# Editing a helical minibinder against a CdiI immunity protein

The starting design was a 94-residue minibinder that laid two helices across a mostly helical CdiI immunity protein domain-containing protein from Enterobacterales.

Target sequence: MINFEQHKNIVEDFVEQYYPLAQSLMLDSYIDPEAYYSNYQMLLEAMNKLPEHPECFLEWLLEEDAALYINMMELVVIARTIHNVFEQVTP

Starting binder: KRERRKKVLREMFNRLLNFFQNFIEGIEKNPDPSVKAVRIALDSFDHLMEAFFSFSGEDDLPEASEEIKKVRKRLERLFERAEEKEERERERER

Backbone model:
Amino acid sequence: MINFEQHKNIVEDFVEQYYPLAQSLMLDSYIDPEAYYSNYQMLLEAMNKLPEHPECFLEWLLEEDAALYINMMELVVIARTIHNVFEQVTP
Amino acid sequence: KRERRKKVLREMFNRLLNFFQNFIEGIEKNPDPSVKAVRIALDSFDHLMEAFFSFSGEDDLPEASEEIKKVRKRLERLFERAEEKEERERERER
């Protein structure tokens, strides 16, 4: 049985720690990609450590805390976008 | 239920779109955006939309296609402007 409250706490901590980094990278990475490369790597490593969330947890979270659900999914989308952009600009 | 999911996905789409429109606005205020910078912005927008719809699906956001087209047209116009400036600089160096 999955402990949804424990998973929610993990997501809360993750979003609090990495959402500002993802926003900063999204806004500034086109200016000087090399200067932001270490921040990109830090975000990528963080995304790899996020536990896989089963669909039932995601459905529960949407009902329980829609704002947290939105922030988490937004972070995932931004991180995926940044990954694709950095692949294009780094040799 | 399904209506809440649609409302949440719509809100998320609106926030992502607004975030990127603010990003575009910043590029538009730059008097000398490079072709490379605008190409990265265009690719970022396409990847952002692709990533969003890979988990959300398009059926829950019926008007999104037209909103995406409007934003993409702004980027294409910026790209054309950057290319024209680069062409003028190349001609001046001749």

Binder helix 1 ran from target L62 and E63, past I70, M73 and E74, to M26, L27 and Y30. Helix 2 lay along target V77, R80, T81, N84 and Q88. Every structure and binding outcome here was computed, and none was measured. Each trial edited the baseline, meaning the best design up to that point.

## The middle of the two helices

The first trial, A51P, gave a large predicted loss in binding. Binder A51 had sat in helix 2 against target V77 and R80, and the variant had no reliable pose. Proline lacks the backbone NH that a helix needs for hydrogen bonding, so it may have distorted this stretch.

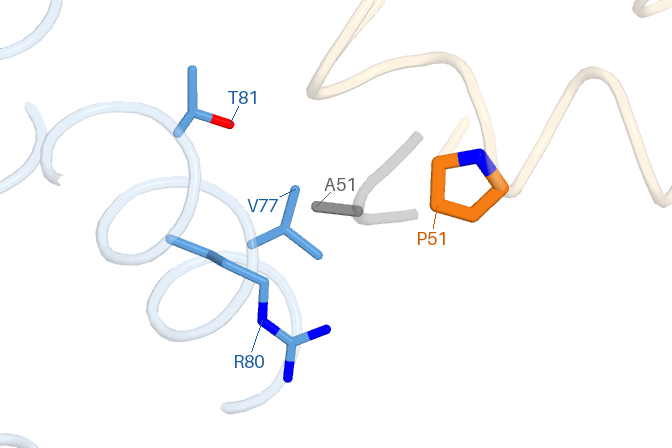
A51P laid onto the earlier pose near target V77, R80 and T81, with the old side chain gray, the new one orange and target residues blue. Dashes in these pictures mark polar contacts in a single prediction; a bond that most other predictions lack is treated as absent in the text.

For E11P/F19H, the predicted outcome against the baseline was a loss. Binder E11 had touched target I70, and F19 had rested on target M26 and L27. The variant could not be placed with confidence. Either a proline inside helix 1 or a more polar ring on that hydrophobic patch could have been responsible.

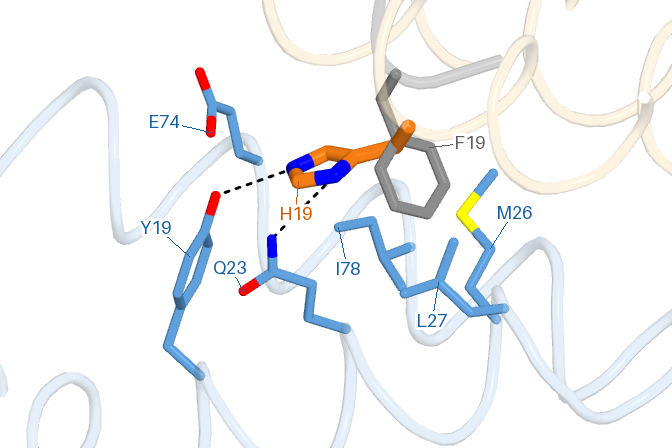
F19H with target Y19, Q23, M26, L27, E74 and I78.

The binder bearing F19Y/L48A far outperformed the baseline in the predictions. Binder Y19 kept the contacts with target M26 and L27, added Q23 and E74, and hydrogen-bonded to E74. Tyrosine suits such a border, offering a ring to the nonpolar side and a hydroxyl to the acid. In helix 2, A48 gave up target V77 but kept its packing and backbone hydrogen bond with T81. Neither edit was tried alone, so they shared the credit, and both were carried forward.

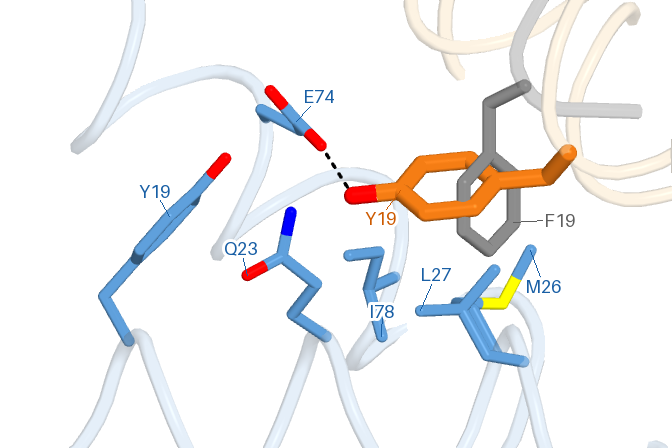
F19Y with target Y19, Q23, M26, L27, E74 and I78.

The F20L variant, built from this new baseline, was predicted to be a much weaker binder. In helix 1, F20 had lain against target M26 and Y30, whereas leucine only grazed M26. The smaller side chain probably could not fill the space the ring had occupied.

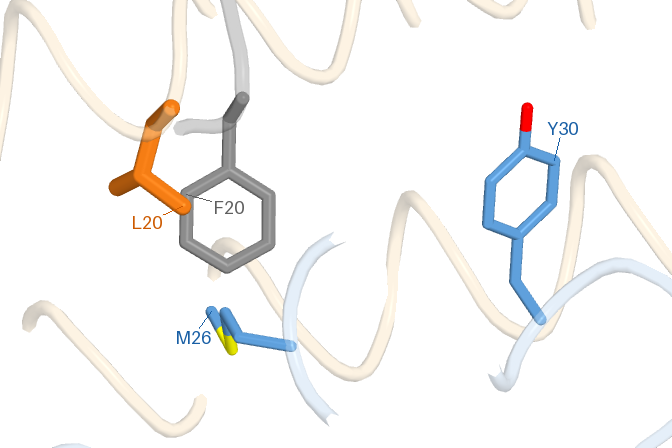
F20L with target M26 and Y30.

A51R was strongly unfavorable for predicted binding. As with proline, no dependable pose replaced the alanine's fit against target V77 and R80. Arginine is comfortable in helices, so the likelier trouble here was its bulk and a positive charge beside target R80.

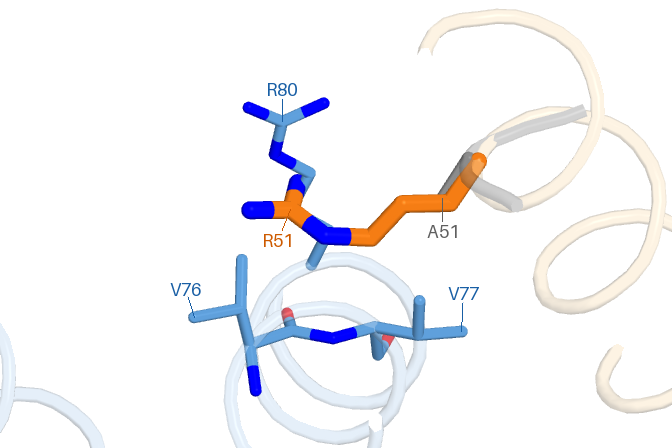
A51R laid onto the earlier pose near target V76, V77 and R80.

## Along helix 1 and the target Y30 edge

With R4K/M12R, computed binding fell far below the baseline. Binder R4 had packed against target L62 and E63 and formed a salt bridge with E63, while M12 had covered target I70 and M73. The variant's pose was uncertain. Lysine preserved the charge at position 4, so a charge on the hydrophobic patch at position 12 was the more plausible cause, though the trial did not separate them.

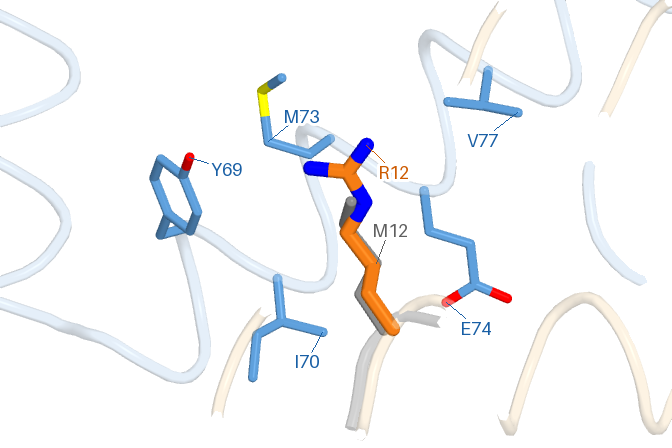
M12R with target Y69, I70, M73, E74 and V77.

For F23N, the predicted outcome was a large gain. Both phenylalanine and asparagine touched target Y30, but the surroundings shifted. Binder Y19 gained a hydrogen bond to target Q23, N22 met target L27, and I27 reached target Y30, while binder F20 and S44 left Y30. A smaller residue may have let this end of helix 1 settle more comfortably. F23N joined the baseline.

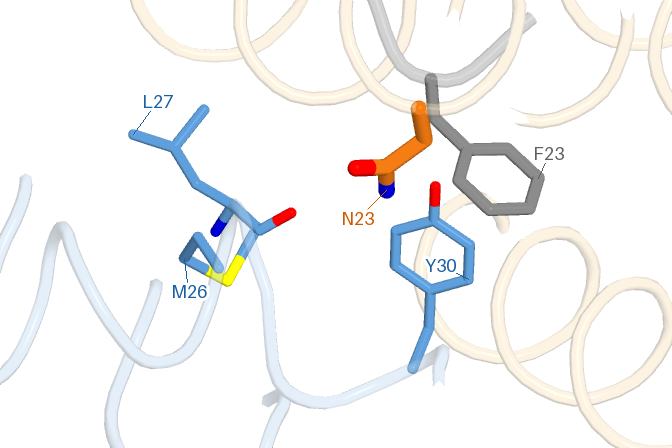
F23N with target M26, L27 and Y30.

The binder carrying K7E/G26K underperformed the baseline in the modelling. Position 7 had no lasting target contact with either charge. Binder K26 leaned on target Y30, which glycine had only brushed, and new hydrogen bonds appeared elsewhere. However, binder Y19 lost target I78 and N22 lost target L27, so the added contacts may have come at the cost of a better fit nearby.

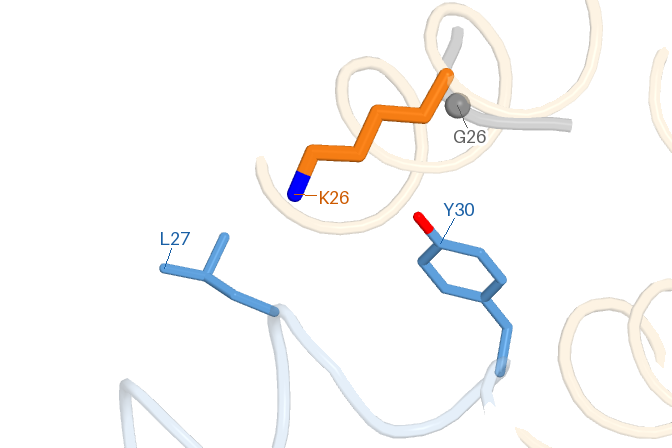
G26K with target L27 and Y30.

The R4K variant was predicted to bind about as well as the baseline. Near the start of helix 1, lysine kept the contact with target L62 and the salt bridge to E63, and also hydrogen-bonded to the E63 backbone. Either positive residue seemed adequate here, which pointed further toward M12R as the cause of the earlier loss. R4 stayed.

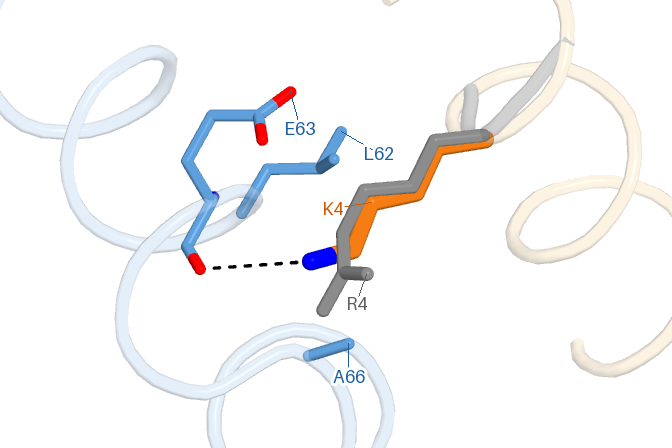
R4K with target L62, E63 and A66.

E11T/A37S was highly unfavorable for computed binding. Binder T11 still touched target I70, but S37 in helix 2 barely reached target Y30, where alanine had packed. The contacts of binder Y19 with target I78 and N22 with target L27 disappeared again. Both new residues favor helices less than those they replaced, so either might have loosened the fit.

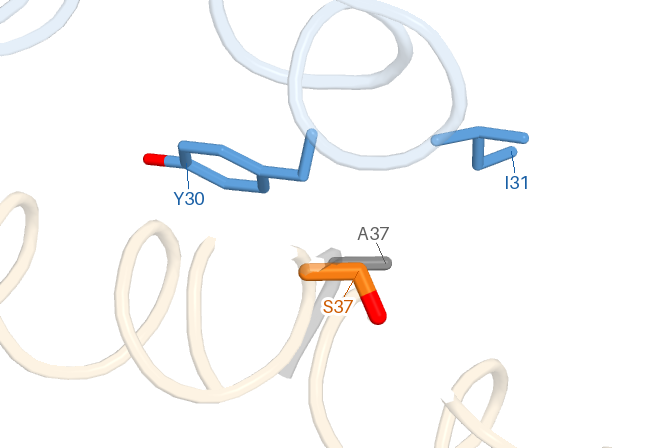
A37S with target Y30 and I31.

## The binder's N terminus and the polar contacts

Predicted binding for K1S/H47Q was a gain over the baseline. Binder K1 had hardly touched target E63, whereas S1 made a backbone hydrogen bond to it. In helix 2, Q47 kept histidine's packing against target T81 and N84 and added a hydrogen bond to N84, a natural pairing of two amides. Either change could have supplied the gain, and both were kept.

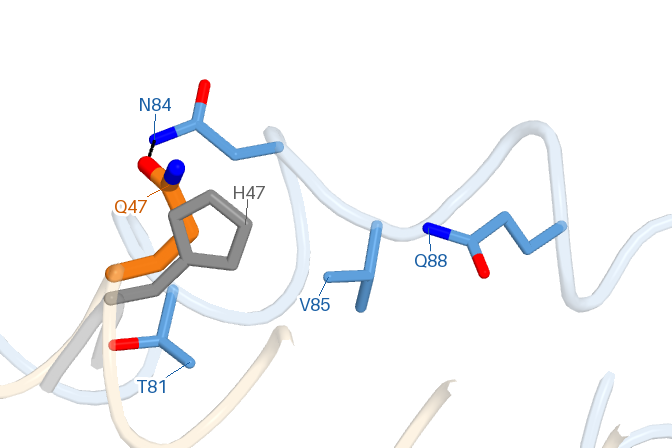
H47Q with target T81, N84, V85 and Q88.

For R15Y, the computed outcome was a heavy loss. From the middle of helix 1, R15 had lain against target I70 and E74, hydrogen-bonded to N71 and formed a salt bridge with E74. The variant had no trustworthy pose. Tyrosine lacks arginine's charge and flexibility, and probably could not replace that network.

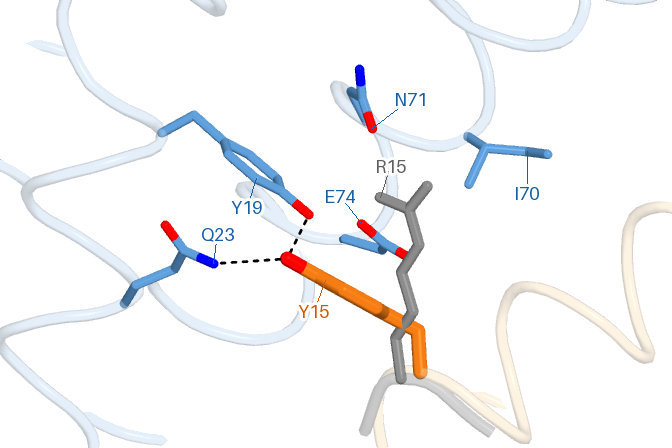
R15Y with target Y19, Q23, I70, N71 and E74.

The binder with A37S alone fell short of the baseline in predicted binding. In this baseline A37 rested on target P33, but serine only skimmed target Y30 and I31. Binder K36, I40 and D43 all lost contacts with target Q88, suggesting that a small polar substitution had shifted this end of helix 2. It may therefore have contributed to the E11T/A37S loss too.

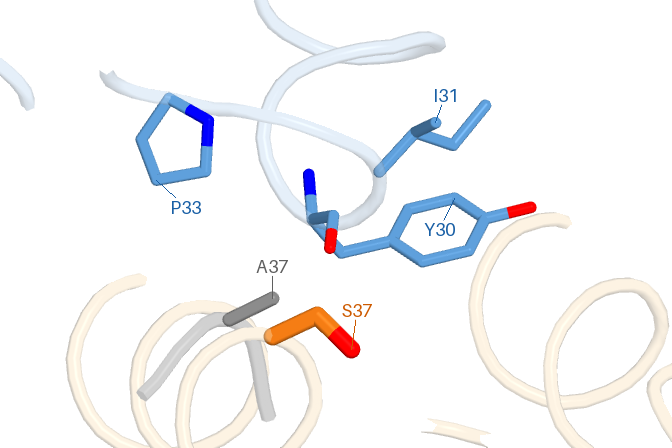
A37S with target Y30, I31 and P33.

The Y19M/D43S variant was modelled as a far weaker binder. Methionine kept the nonpolar contacts with target M26, L27 and I78 but lost Q23 and E74, including the hydrogen bond to E74. In helix 2, S43 lost the hydrogen bond that D43 had made to target Q88. Each edit removed a polar anchor, so the loss could not be assigned to just one.

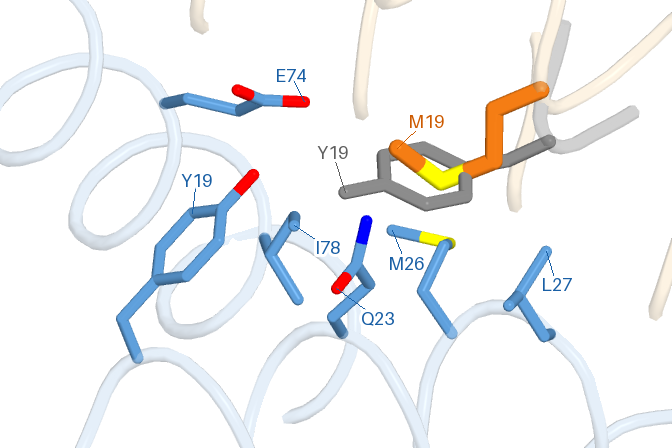
Y19M with target Y19, Q23, M26, L27, E74 and I78.

## Around target L62, I70 and M73

V8A/A51D was very unfavorable for predicted binding. Binder V8 had fitted among target L62, Y69 and I70, while alanine reached only I70, and binder M12 and R15 also lost I70. D51 formed a salt bridge with target R80 but gave up V77. The new charge pair apparently did not make up for the lost hydrophobic packing, although the two edits' shares remained unknown.

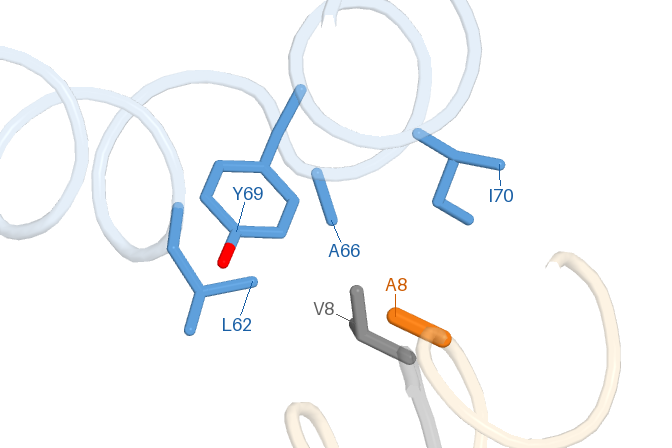
V8A with target L62, A66, Y69 and I70.

For R4K/Q21E, predicted binding came out below the baseline. Binder K4 still touched target L62 and E63, but this time lacked the salt bridge, and binder K36 and I40 lost contacts with target Q88. Position 21 in helix 1 had no steady target contact before or after. Since R4K had been neutral on an earlier baseline, either Q21E acted indirectly or lysine suited this baseline less well. The contacts did not settle which.

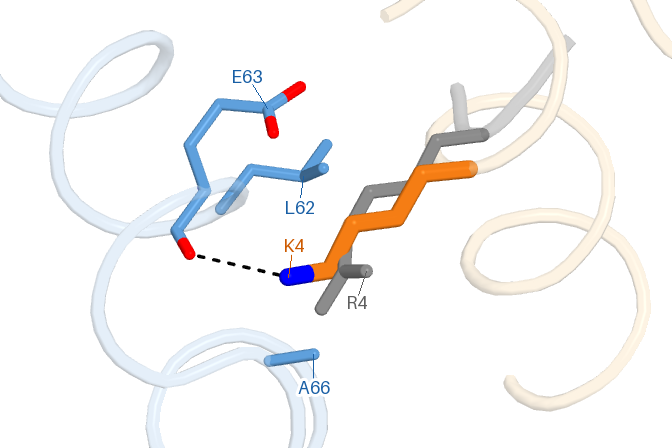
R4K with target L62, E63 and A66.

The predicted outcome for M12I was a wash. Isoleucine kept the packing against target I70 and M73 and added Y69, while binder S54 lost its hydrogen bond to target R80. The patch seemed to accept another hydrophobic side chain of similar size. M12 stayed.

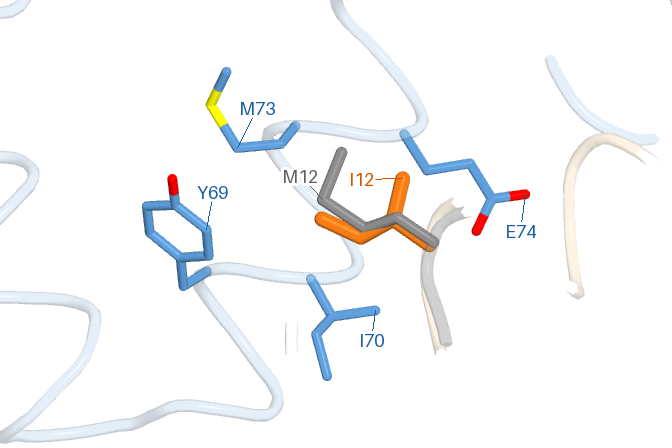
M12I with target Y69, I70, M73 and E74.

The binder bearing M12E badly underperformed the baseline in the predictions. Glutamate kept target M73 but left I70 and sat close to the like charge of target E74. Binder R15 also stopped packing against E74, and Y19 lost target I78. Repulsion and poorer hydrophobic cover probably both mattered, consistent with isoleucine being tolerated and the M12R variant faring poorly.

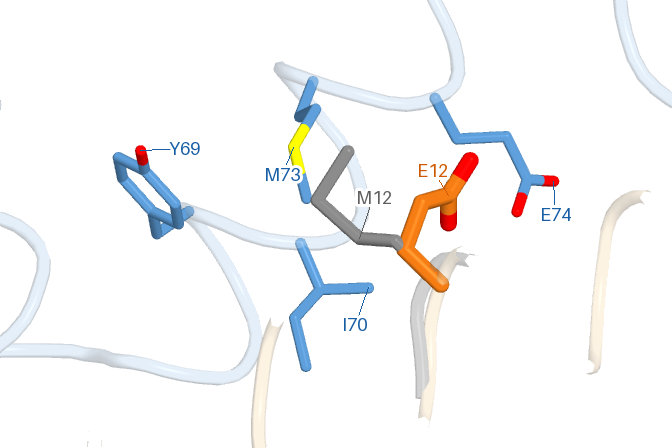
M12E with target Y69, I70, M73 and E74.

## What the predictions favor at this interface

The best design overall carried K1S/F19Y/F23N/H47Q/L48A. It was predicted to bind far better than the start, with a confidently modelled interface.

Final binder: SRERRKKVLREMFNRLLNYFQNNIEGIEKNPDPSVKAVRIALDSFDQAMEAFFSFSGEDDLPEASEEIKKVRKRLERLFERAEEKEERERERER

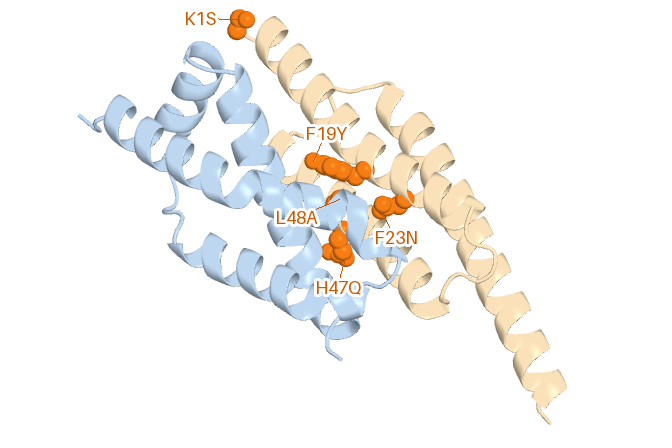
The whole final complex, with the target pale blue, the binder pale orange and side chains that differ from the start as orange spheres.

The predictions favored hydrophobic cover along helix 1: valine at binder position 8 against target L62, Y69 and I70, methionine or isoleucine at 12 against target I70 and M73, and phenylalanine at 20 against target M26. Target E74 was well served by binder R15 and the hydroxyl of binder Y19, and target E63 by a positive residue at 4, with arginine the safer choice. At binder position 23, beside target Y30, asparagine was much preferred to phenylalanine.

On helix 2, the predictions favored alanine at 37 near target P33 and at 51 against target V77 and R80. Binder A48 met target T81, while Q47 and D43 supplied hydrogen bonds to target N84 and Q88. The support for these three, as for S1, V8 and Y19, came only from paired edits.

The changes to avoid, on these predictions, were proline within the helices, charge at binder position 12, bulk or charge at 51, serine at 37, and replacements that gave up R15's polar network or F20's ring.